# Redesigning an antibody against a bacterial cold-shock protein

The target is a bacterial cold-shock protein: MHIGQVIWFNDSKGYGLIETDTGQTVFVHYSSIQSDGFRSLRQGQKVEFDLYEDEAKGYLARNVISC

The starting antibody Fv, numbered sequentially along each chain: VH: QVQLQESGAEVMKPGASVKISCKATGYSAEYSLSEWMKQRPGGGLEYIGEILFDDGRTYYNEKFKGKATFTADTSSNTAYMQLSSLTSEDSAVYYCARHYGIMQYWGQGTTLTVSS VL: DIELTQSPATLSVTPGDSVSLSCRASQSILNILHWYQQKSHEPPRLLIKYASTLDSGIPSRFSGSGSGTDFTLSINSVETEDFGMYFCGQPYKSPSTFGGGTKLEIK

Here is the predicted structure of the unmutated complex.
């Protein structure tokens, strides 16, 4: 479980970036956001997530939850 | 390795419609986004819009609303763009791009020529 | 729409020169800017993503810097295969937009 802050999220493209408390940049896809409604994030939002490393896709966030 | 293959060059008459395809191989269409761009000879790139494969959600640049229509087929990993009511202004190379995480891949381009 | 302004329009250089290309955004786009290379009759090729991260397989002579509104692509010791068009593009806010490009040509 990791903690980070949303750098940016583009609603129409359905993706964005999270920066971890250690300075890593992590990609977030809207399908990884845990939400009952429209899956979106806002700049500066604090989140908890599982960090995954994919050789082709880089660092990815999963199970993203608003703190 | 991911590859994007666009459909072949098209020569069309004014008023017709054309459908350009963009098939990806190497990775699943799941959780991916397809973008479309226009480039006239000697010109810069214009963003047309995008489609999300999972839920079919689309975004169109206002300049291309009514001109372009996107669809996607997740099972064949193929995105489509239809251009309607063609004019000579639609003559250009059309590119698709596909996003997988932070990775980005471009098709080879489809040349469209609209002439009488 | 977020406008990207590239300068100069053309750079004429000799192989071995080092160059910098500018891209300025009409509003802050954080570091959400990509650089592309396009040679004649080819699709654009992604060089740099998120202002400063080289794409896989891109030579280390390419580098990117900047954030907010001012961005720079640098090529240390230009090689003959580097001549062509260079575009910046932003996916920060839809509609995505591209700069008008900088042509890098042999002197």
């Amino acid at each position: 479980m990791h903690i980070g802050q949303v750098i940016w999220f583009n609603d129409s493209k359905g993706y964005g970036l999270i920066e971890t408390d250690t300075g890593q940049t992590v990609f977030v896809h809207y399908s990884s956001i845990q939400s009952d409604g429209f899956r979106s994030l806002r700049q500066g939002q604090k989140v908890e997530f599982d960090l995954y490393e994919d050789e082709a896709k880089g660092y990815l966030a999963r199970n993203v939850i608003s703190c | 390795q991911v590859q994007l293959q666009e459909s072949g060059a098209e020569v069309m008459k004014p008023g017709a419609s054309v459908k350009i395809s963009c098939k990806a191989t190497g990775y699943s269409a799941e959780y991916s986004l397809s973008e479309w761009m226009k480039q006239r000879p000697g010109g810069g790139l214009e963003y047309i819009g995008e489609i999300l494969f999972d839920d079919g959600r689309t975004y169109y640049n206002e300049k291309f609303k009514g001109k372009a229509t996107f669809t996607a087929d997740t099972s064949s990993n193929t995105a489509y763009m239809q251009l309607s009511s063609l004019t000579s202004e639609d003559s250009a190379v059309y590119y698709c791009a596909r996003h997988y995480g932070i990775m980005q891949y471009w098709g080879q381009g489809t040349t469209l020529t609209v002439s009488s | 729409d977020i406008e990207l302004t590239q300068s100069p329009a053309t750079l004429s250089v000799t192989p071995g020169d080092s160059v910098s290309l500018s891209c300025r955004a009409s509003q802050s786009i954080l570091n959400i800017l990509h650089w592309y290379q396009q040679k004649s009759h080819e699709p654009p090729r992604l060089l740099i993503k998120y202002a400063s991260t080289l794409d896989s397989g891109i030579p280390s002579r390419f580098s990117g810097s900047g954030s907010g509104t001012d961005f720079t692509l640098s090529i240390n010791s230009v090689e003959t295969e580097d001549f062509g068009m260079y575009f910046c593009g932003q996916p920060y806010k839809s509609p995505s937009t591209f700069g008008g490009g900088t042509k890098l040509e042999i002197k």

All structures and binding changes here are computed predictions, not measurements.

Round 1. The replacement is L:L30S (L: and H: mark the antibody's light and heavy chains, and unprefixed residues are the target's). The leucine, in CDR-L1, grazes I7, W8 and Q43. The predicted grip on the target stays about as it was. Serine still brushes I7 and Q43, suggesting that leucine's bulk adds little here. The starting design remains the current lead.

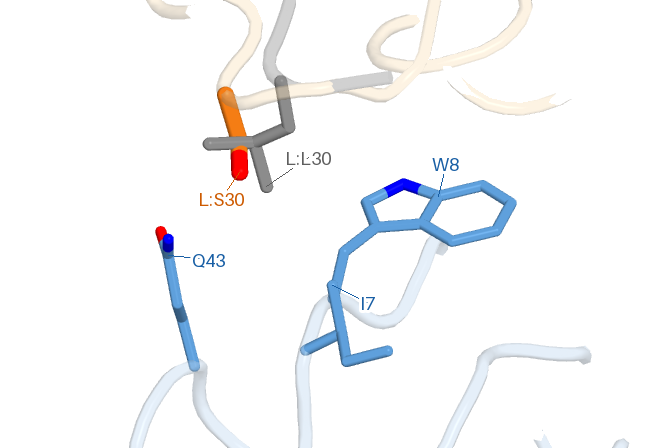
L:L30S beside I7, W8 and Q43, with the old side chain gray, the new one orange and target residues blue. In every panel, a dashed line is a polar contact in that particular model; the description keeps to bonds found in a majority of the models.

Round 2. H:Y100R+L:S96R changes a CDR-H3 tyrosine lying against K57 and a CDR-L3 serine hydrogen-bonded to K13. The predicted verdict is a large impairment. The model cannot place the antibody reliably, so the new contacts are unknown. Both arginines bring positive charge toward target lysines, making repulsion plausible, though either could be responsible.

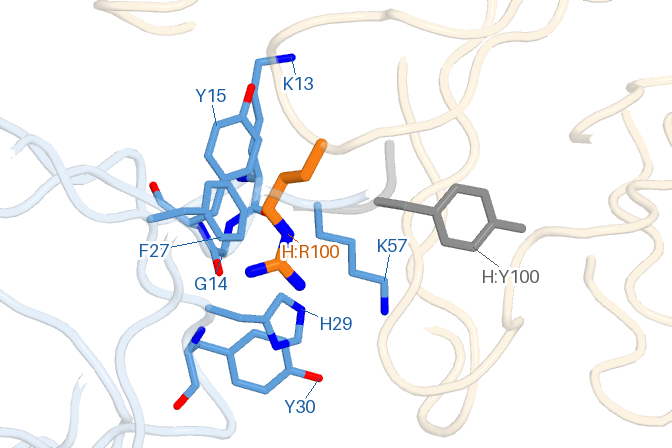
H:Y100R, overlaid on the earlier pose, near K13, Y15, F27 and K57.

Round 3. H:E50Y replaces a CDR-H2 glutamate that rests against K13, forms a salt bridge with it and hydrogen-bonds to its backbone. It would seem to leave predicted affinity far lower than the current lead's. Tyrosine still touches K13 but loses the polar bonds, and L:P91 lets go of N10 and K13. New hydrogen bonds elsewhere do not compensate, probably because the lysine needs its negative partner.

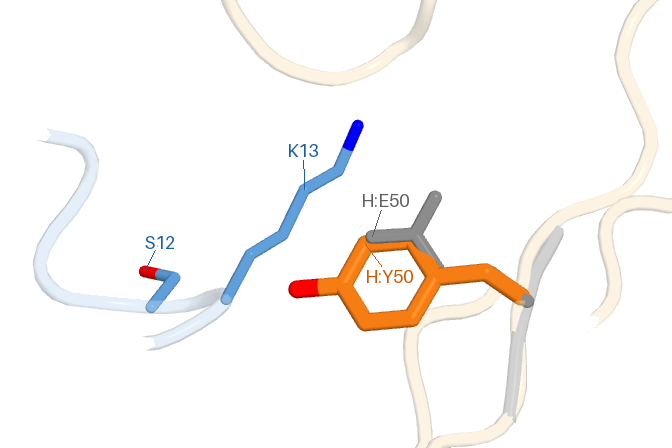
H:E50Y beside S12 and K13, with the old binder overlaid on the new pose.

Round 4. H:Y100A+H:I102L alters CDR-H3, where the tyrosine meets K57 and the isoleucine meets F27. The modelled interaction benefits, and the variant becomes the current lead. Alanine keeps the K57 contact, while leucine touches both F27 and Y59 and forms a backbone-to-backbone hydrogen bond with K57. H:M103 also reaches K57, H:Y31 reaches L60, and H:H99 bonds to Y15. A smaller side chain beside a differently branched one may let the loop settle closer, but the credit cannot be divided.

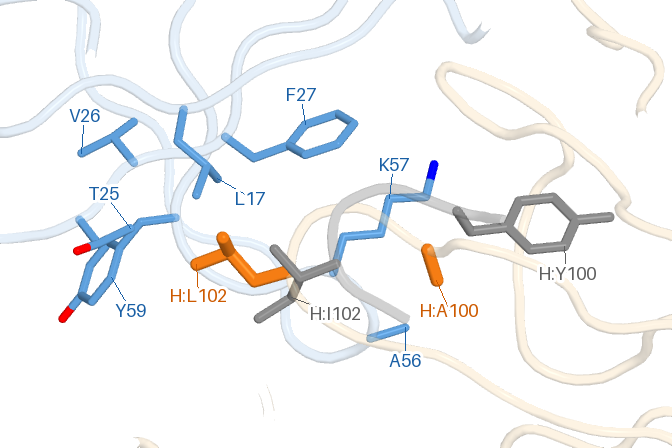
H:Y100A+H:I102L with F27, K57, Y59 and neighboring target residues.

Round 5. In H:S32H+H:R57F, the CDR-H1 serine only skims H29, while the CDR-H2 arginine hydrogen-bonds to the backbone of D11. Together, the replacements give a severely compromised predicted affinity, with no dependable binding pose. Phenylalanine cannot supply arginine's hydrogen bond, and histidine may be too large for the serine's spot. This round cannot separate those explanations.

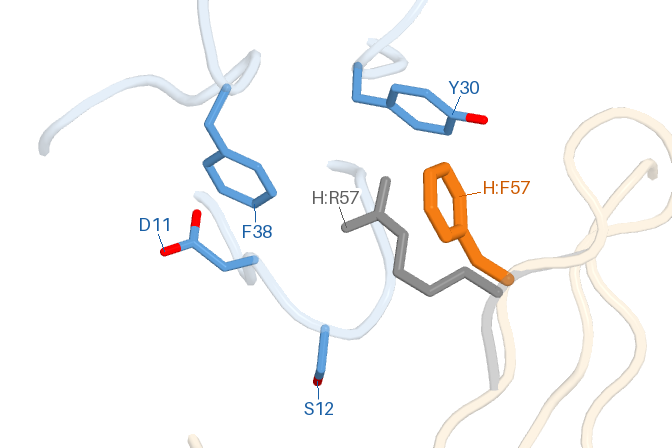
H:R57F, overlaid on the earlier pose, near D11, S12 and Y30.

Round 6. H:D55Y+L:Y50G changes a CDR-H2 aspartate that touches and hydrogen-bonds to Y30, plus a CDR-L2 tyrosine covering L17. This variant is predicted to underperform the current lead by a wide margin. H:Y55 touches Y30 without the hydrogen bonds, glycine makes no lasting contact, and H:L102 slips off Y59. Losing polar anchoring on one side and hydrophobic cover on the other could each be costly.

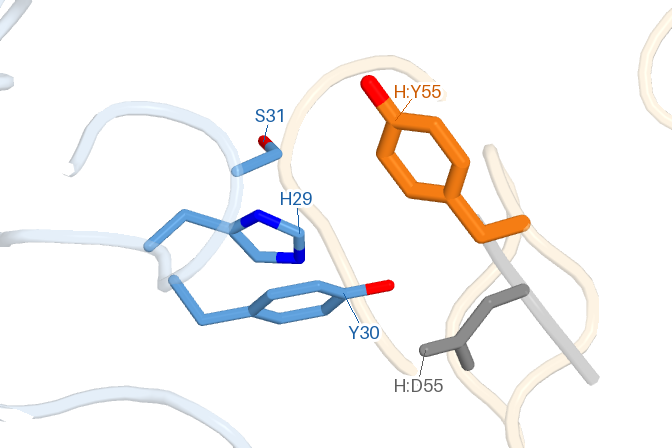
H:D55Y beside H29, Y30 and S31.

Round 7. H:Y31M+L:N31I alters the first CDR of each chain, where the tyrosine contacts H29 and L60 and the asparagine hardly reaches I7. The computed grip tightens, and this becomes the current lead. Methionine keeps H29 but gives up L60, isoleucine settles against I7, and H:L102 picks up G58. Matching a hydrophobic side chain to I7 is an attractive explanation, although the flexible methionine may contribute too.

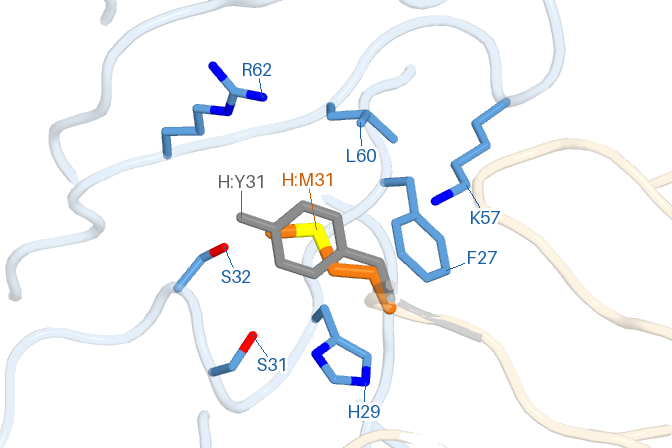
H:Y31M with F27, H29, S31 and L60 among the surrounding target residues.

Round 8. H:L52E replaces a CDR-H2 leucine nestled against K13 and Y30. The prediction is a probable wash, so the current lead stays. Glutamate hydrogen-bonds to H29 instead, and H:D55 and H:R57 gain contacts with Y30, while H:H99 loses Y15 and L:S94 loses S12. The gains and losses appear to cancel.

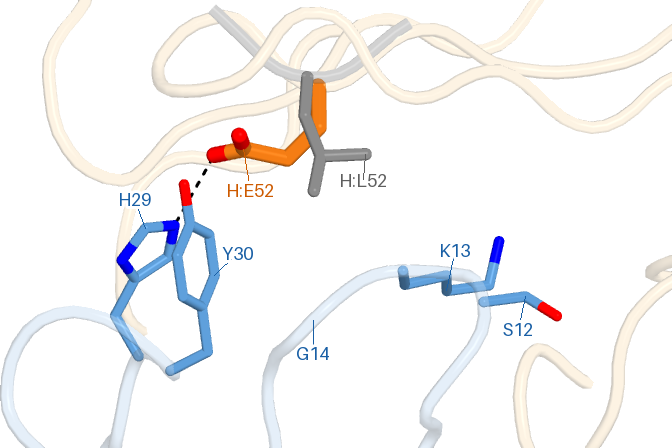
H:L52E among K13, H29 and Y30.

Round 9. L:L30A+L:Y92L changes the leucine, now resting on Q43, and a CDR-L3 tyrosine that lies against W8 and bonds through its backbone to W8 and N10. Predicted affinity comes out much lower. Alanine has no stable contact. L:L92 keeps the N10 bond and still touches W8, but the W8 hydrogen bond goes, as does the bond from L:S94 to S12. Since L:L30 tolerated serine earlier, losing the aromatic ring beside W8 is the likelier cause.

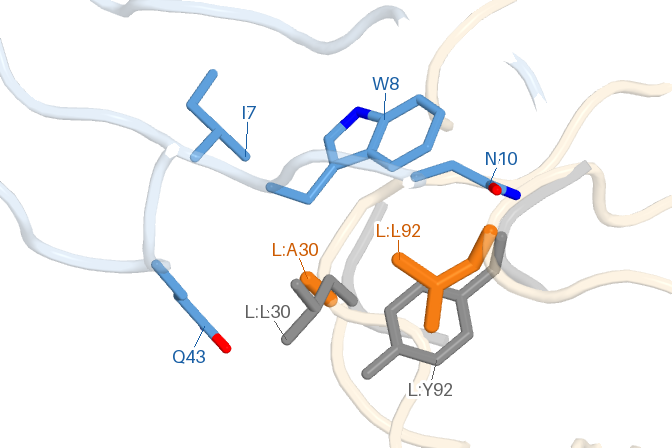
L:L30A+L:Y92L beside I7, W8, N10 and Q43.

Round 10. H:E50Y+H:R57N replaces the glutamate, which in the current lead pairs with K13 and bonds to S12, and the arginine that holds the D11 backbone. The modelled interaction suffers badly, and no trustworthy pose emerges. H:E50Y was very damaging alone in round 3, so it could account for this result. The shorter asparagine's own effect is unknown.

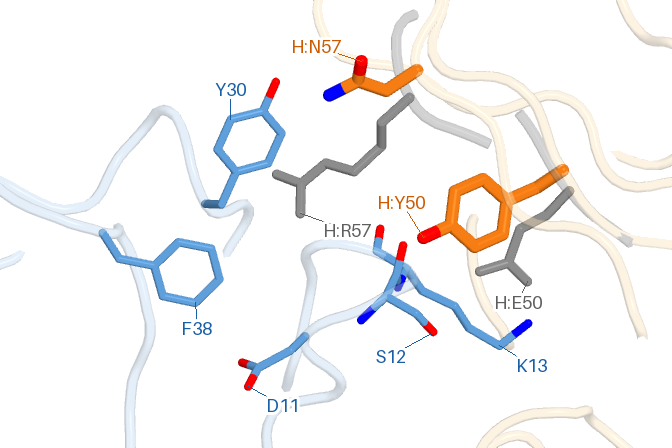
H:E50Y+H:R57N, overlaid on the earlier pose, near D11, S12 and K13.

Round 11. L:L30D+L:Y50H revisits the leucine against Q43 and the tyrosine against L17. With both introduced, predicted affinity is roughly conserved, and the current lead is unchanged. Aspartate hydrogen-bonds to Q43 and histidine keeps the L17 contact, although H:H99 sits less snugly on Y15 and L:S94 loses its S12 bond. A polar residue seems acceptable beside glutamine, and a smaller ring may be enough to cover L17.

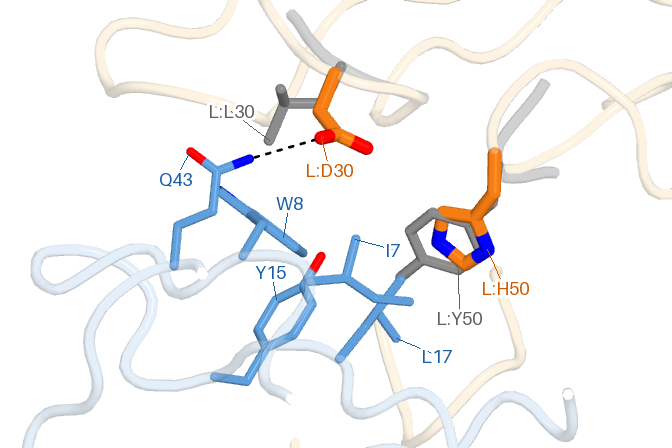
L:L30D+L:Y50H with W8, L17 and Q43.

Round 12. H:E30D+H:L52W changes a CDR-H1 glutamate whose backbone bonds to K57, along with the leucine against K13 and Y30. The variant is predicted to bind far less well than the current lead. Aspartate keeps the backbone bond and adds a salt bridge to K57. Tryptophan bonds to the K13 backbone and reaches Y15 and H29, but H:L33 loses K13, and H:D54 and H:D55 no longer rest against Y30. The large ring may be displacing its neighbors, though it is not tested alone.

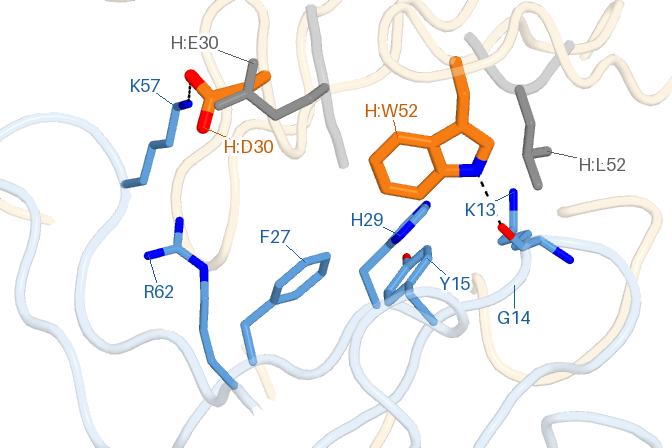
H:E30D+H:L52W with K13, Y15, H29 and K57.

Round 13. H:R57F+L:S94A removes the arginine bonded to the D11 backbone and a CDR-L3 serine bonded to S12. The predicted grip loosens. Phenylalanine leans on S12, alanine only brushes N10 and S12, and the CDR-H2 aspartates lose close contact with Y30. This polar target loop probably prefers hydrogen-bonding partners. H:R57F also appeared in round 5, so the milder loss here casts suspicion on H:S32H, although the lead has since changed.

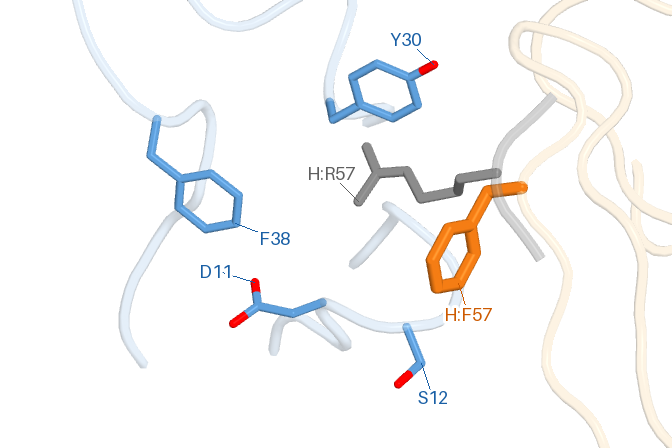
H:R57F near D11, S12 and Y30.

Round 14. L:I32F replaces the CDR-L1 isoleucine that sits against W8. The model calls this a major impairment. Phenylalanine touches I7 and L17 as well as W8, yet L:L30 loses Q43, L:P91 loses K13 and H:L102 loses G58. The bigger ring probably props the surfaces apart, improving its own reach at its neighbors' expense.

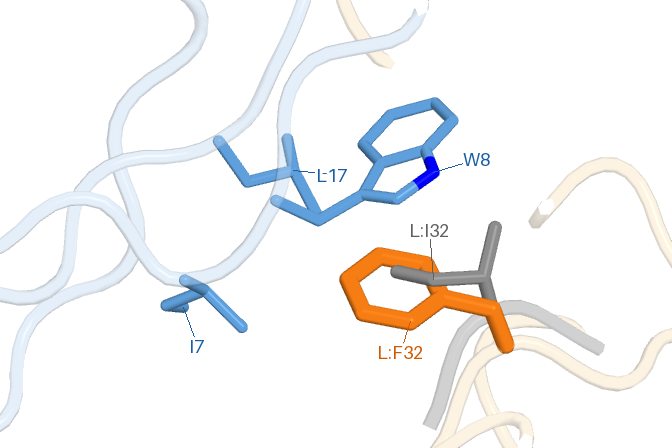
L:I32F against I7, W8 and L17.

Round 15. H:S28D changes a CDR-H1 serine that hydrogen-bonds to K57 through both backbone and side chain. It seems to leave predicted affinity about where it was, and the serine stays. Aspartate forms a salt bridge with K57 in place of those bonds, apparently an even exchange.

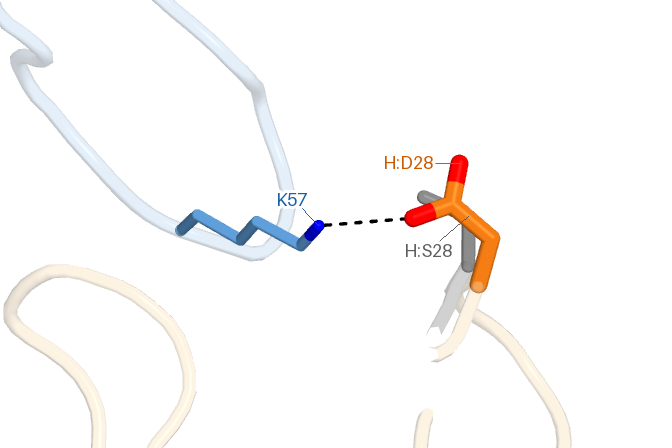
H:S28D beside K57.

Round 16. H:H99V replaces a CDR-H3 histidine that touches and hydrogen-bonds to Y15. The computed interaction benefits, making this the current lead. Valine keeps the contact and drops the hydrogen bond. The contacts alone do not explain the gain, but a compact hydrophobic group may suit the Y15 ring better than a polar one that is costly to bury.

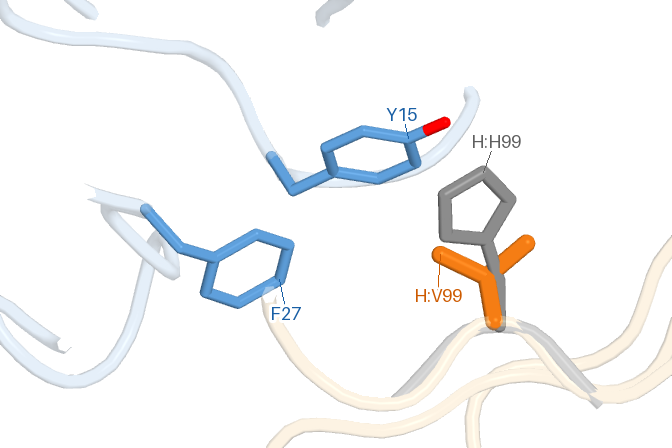
H:H99V near Y15 and F27.

Round 17. H:L33F+L:Y50V changes a CDR-H1 leucine against K13 and Y15, plus the tyrosine over L17. The resulting predicted affinity is heavily compromised. Phenylalanine keeps both partners, but valine scarcely reaches L17. Although H:L102 gains L17, H:Y47 loses its bond to K13, H:V99 loses Y15 and H:D55 eases off Y30. Crowding near K13, poor cover of L17, or both could be responsible.

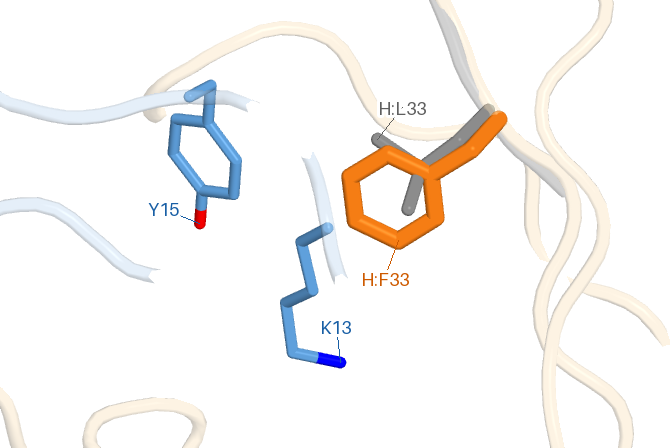
H:L33F beside K13 and Y15.

The best design comes from round 16 and carries H:Y31M+H:H99V+H:Y100A+H:I102L+L:N31I. It is predicted to bind far better than the start, with a confidently modelled interface.

Its sequence is: VH: QVQLQESGAEVMKPGASVKISCKATGYSAEMSLSEWMKQRPGGGLEYIGEILFDDGRTYYNEKFKGKATFTADTSSNTAYMQLSSLTSEDSAVYYCARVAGLMQYWGQGTTLTVSS VL: DIELTQSPATLSVTPGDSVSLSCRASQSILIILHWYQQKSHEPPRLLIKYASTLDSGIPSRFSGSGSGTDFTLSINSVETEDFGMYFCGQPYKSPSTFGGGTKLEIK

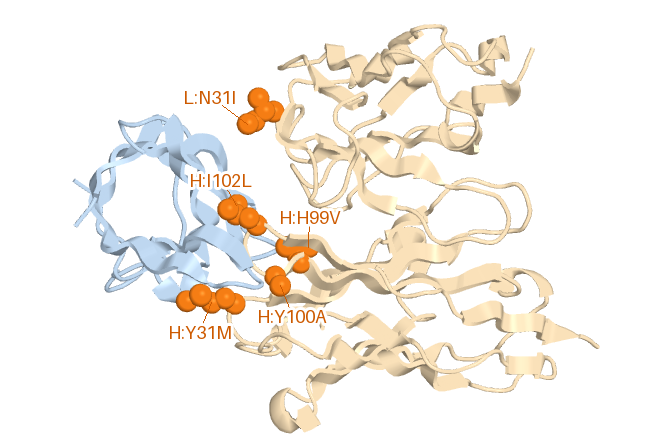
The final complex, with the target pale blue, the antibody pale orange and the side chains that differ from the start shown as orange spheres.

So what does this target want? The predictions favor an acidic, hydrogen-bonding pocket for K13, built from H:E35, H:E50, H:Y47 and L:S96. Both variants that put tyrosine in place of H:E50 fare badly, as does the one that brings arginines toward K13 and K57. Nearby, the models favor keeping polar partners: H:R57 for the D11 backbone and H:D55 for Y30.

On the target's hydrophobic surface, the predictions favor modest aliphatic side chains: H:V99 and H:L33 at Y15, H:L102 at F27 and Y59, L:I31 at I7 and L:I32 at W8. The best design also has a small H:A100 beside K57 and a flexible H:M31 at H29. Rings look worth keeping at L:Y92, beside W8, and at L:Y50, where the histidine variant holds up and those with glycine or valine do not, though all come from paired replacements.

L:L30 accepts small polar residues, and H:S28 and H:L52 accept acidic ones, without predicted gain. The main thing to avoid is extra bulk in snug positions: phenylalanine at L:I32 most clearly, and possibly large rings at H:S32, H:L33 and H:L52. The predictions favor a side chain that fits while leaving its neighbors' contacts intact.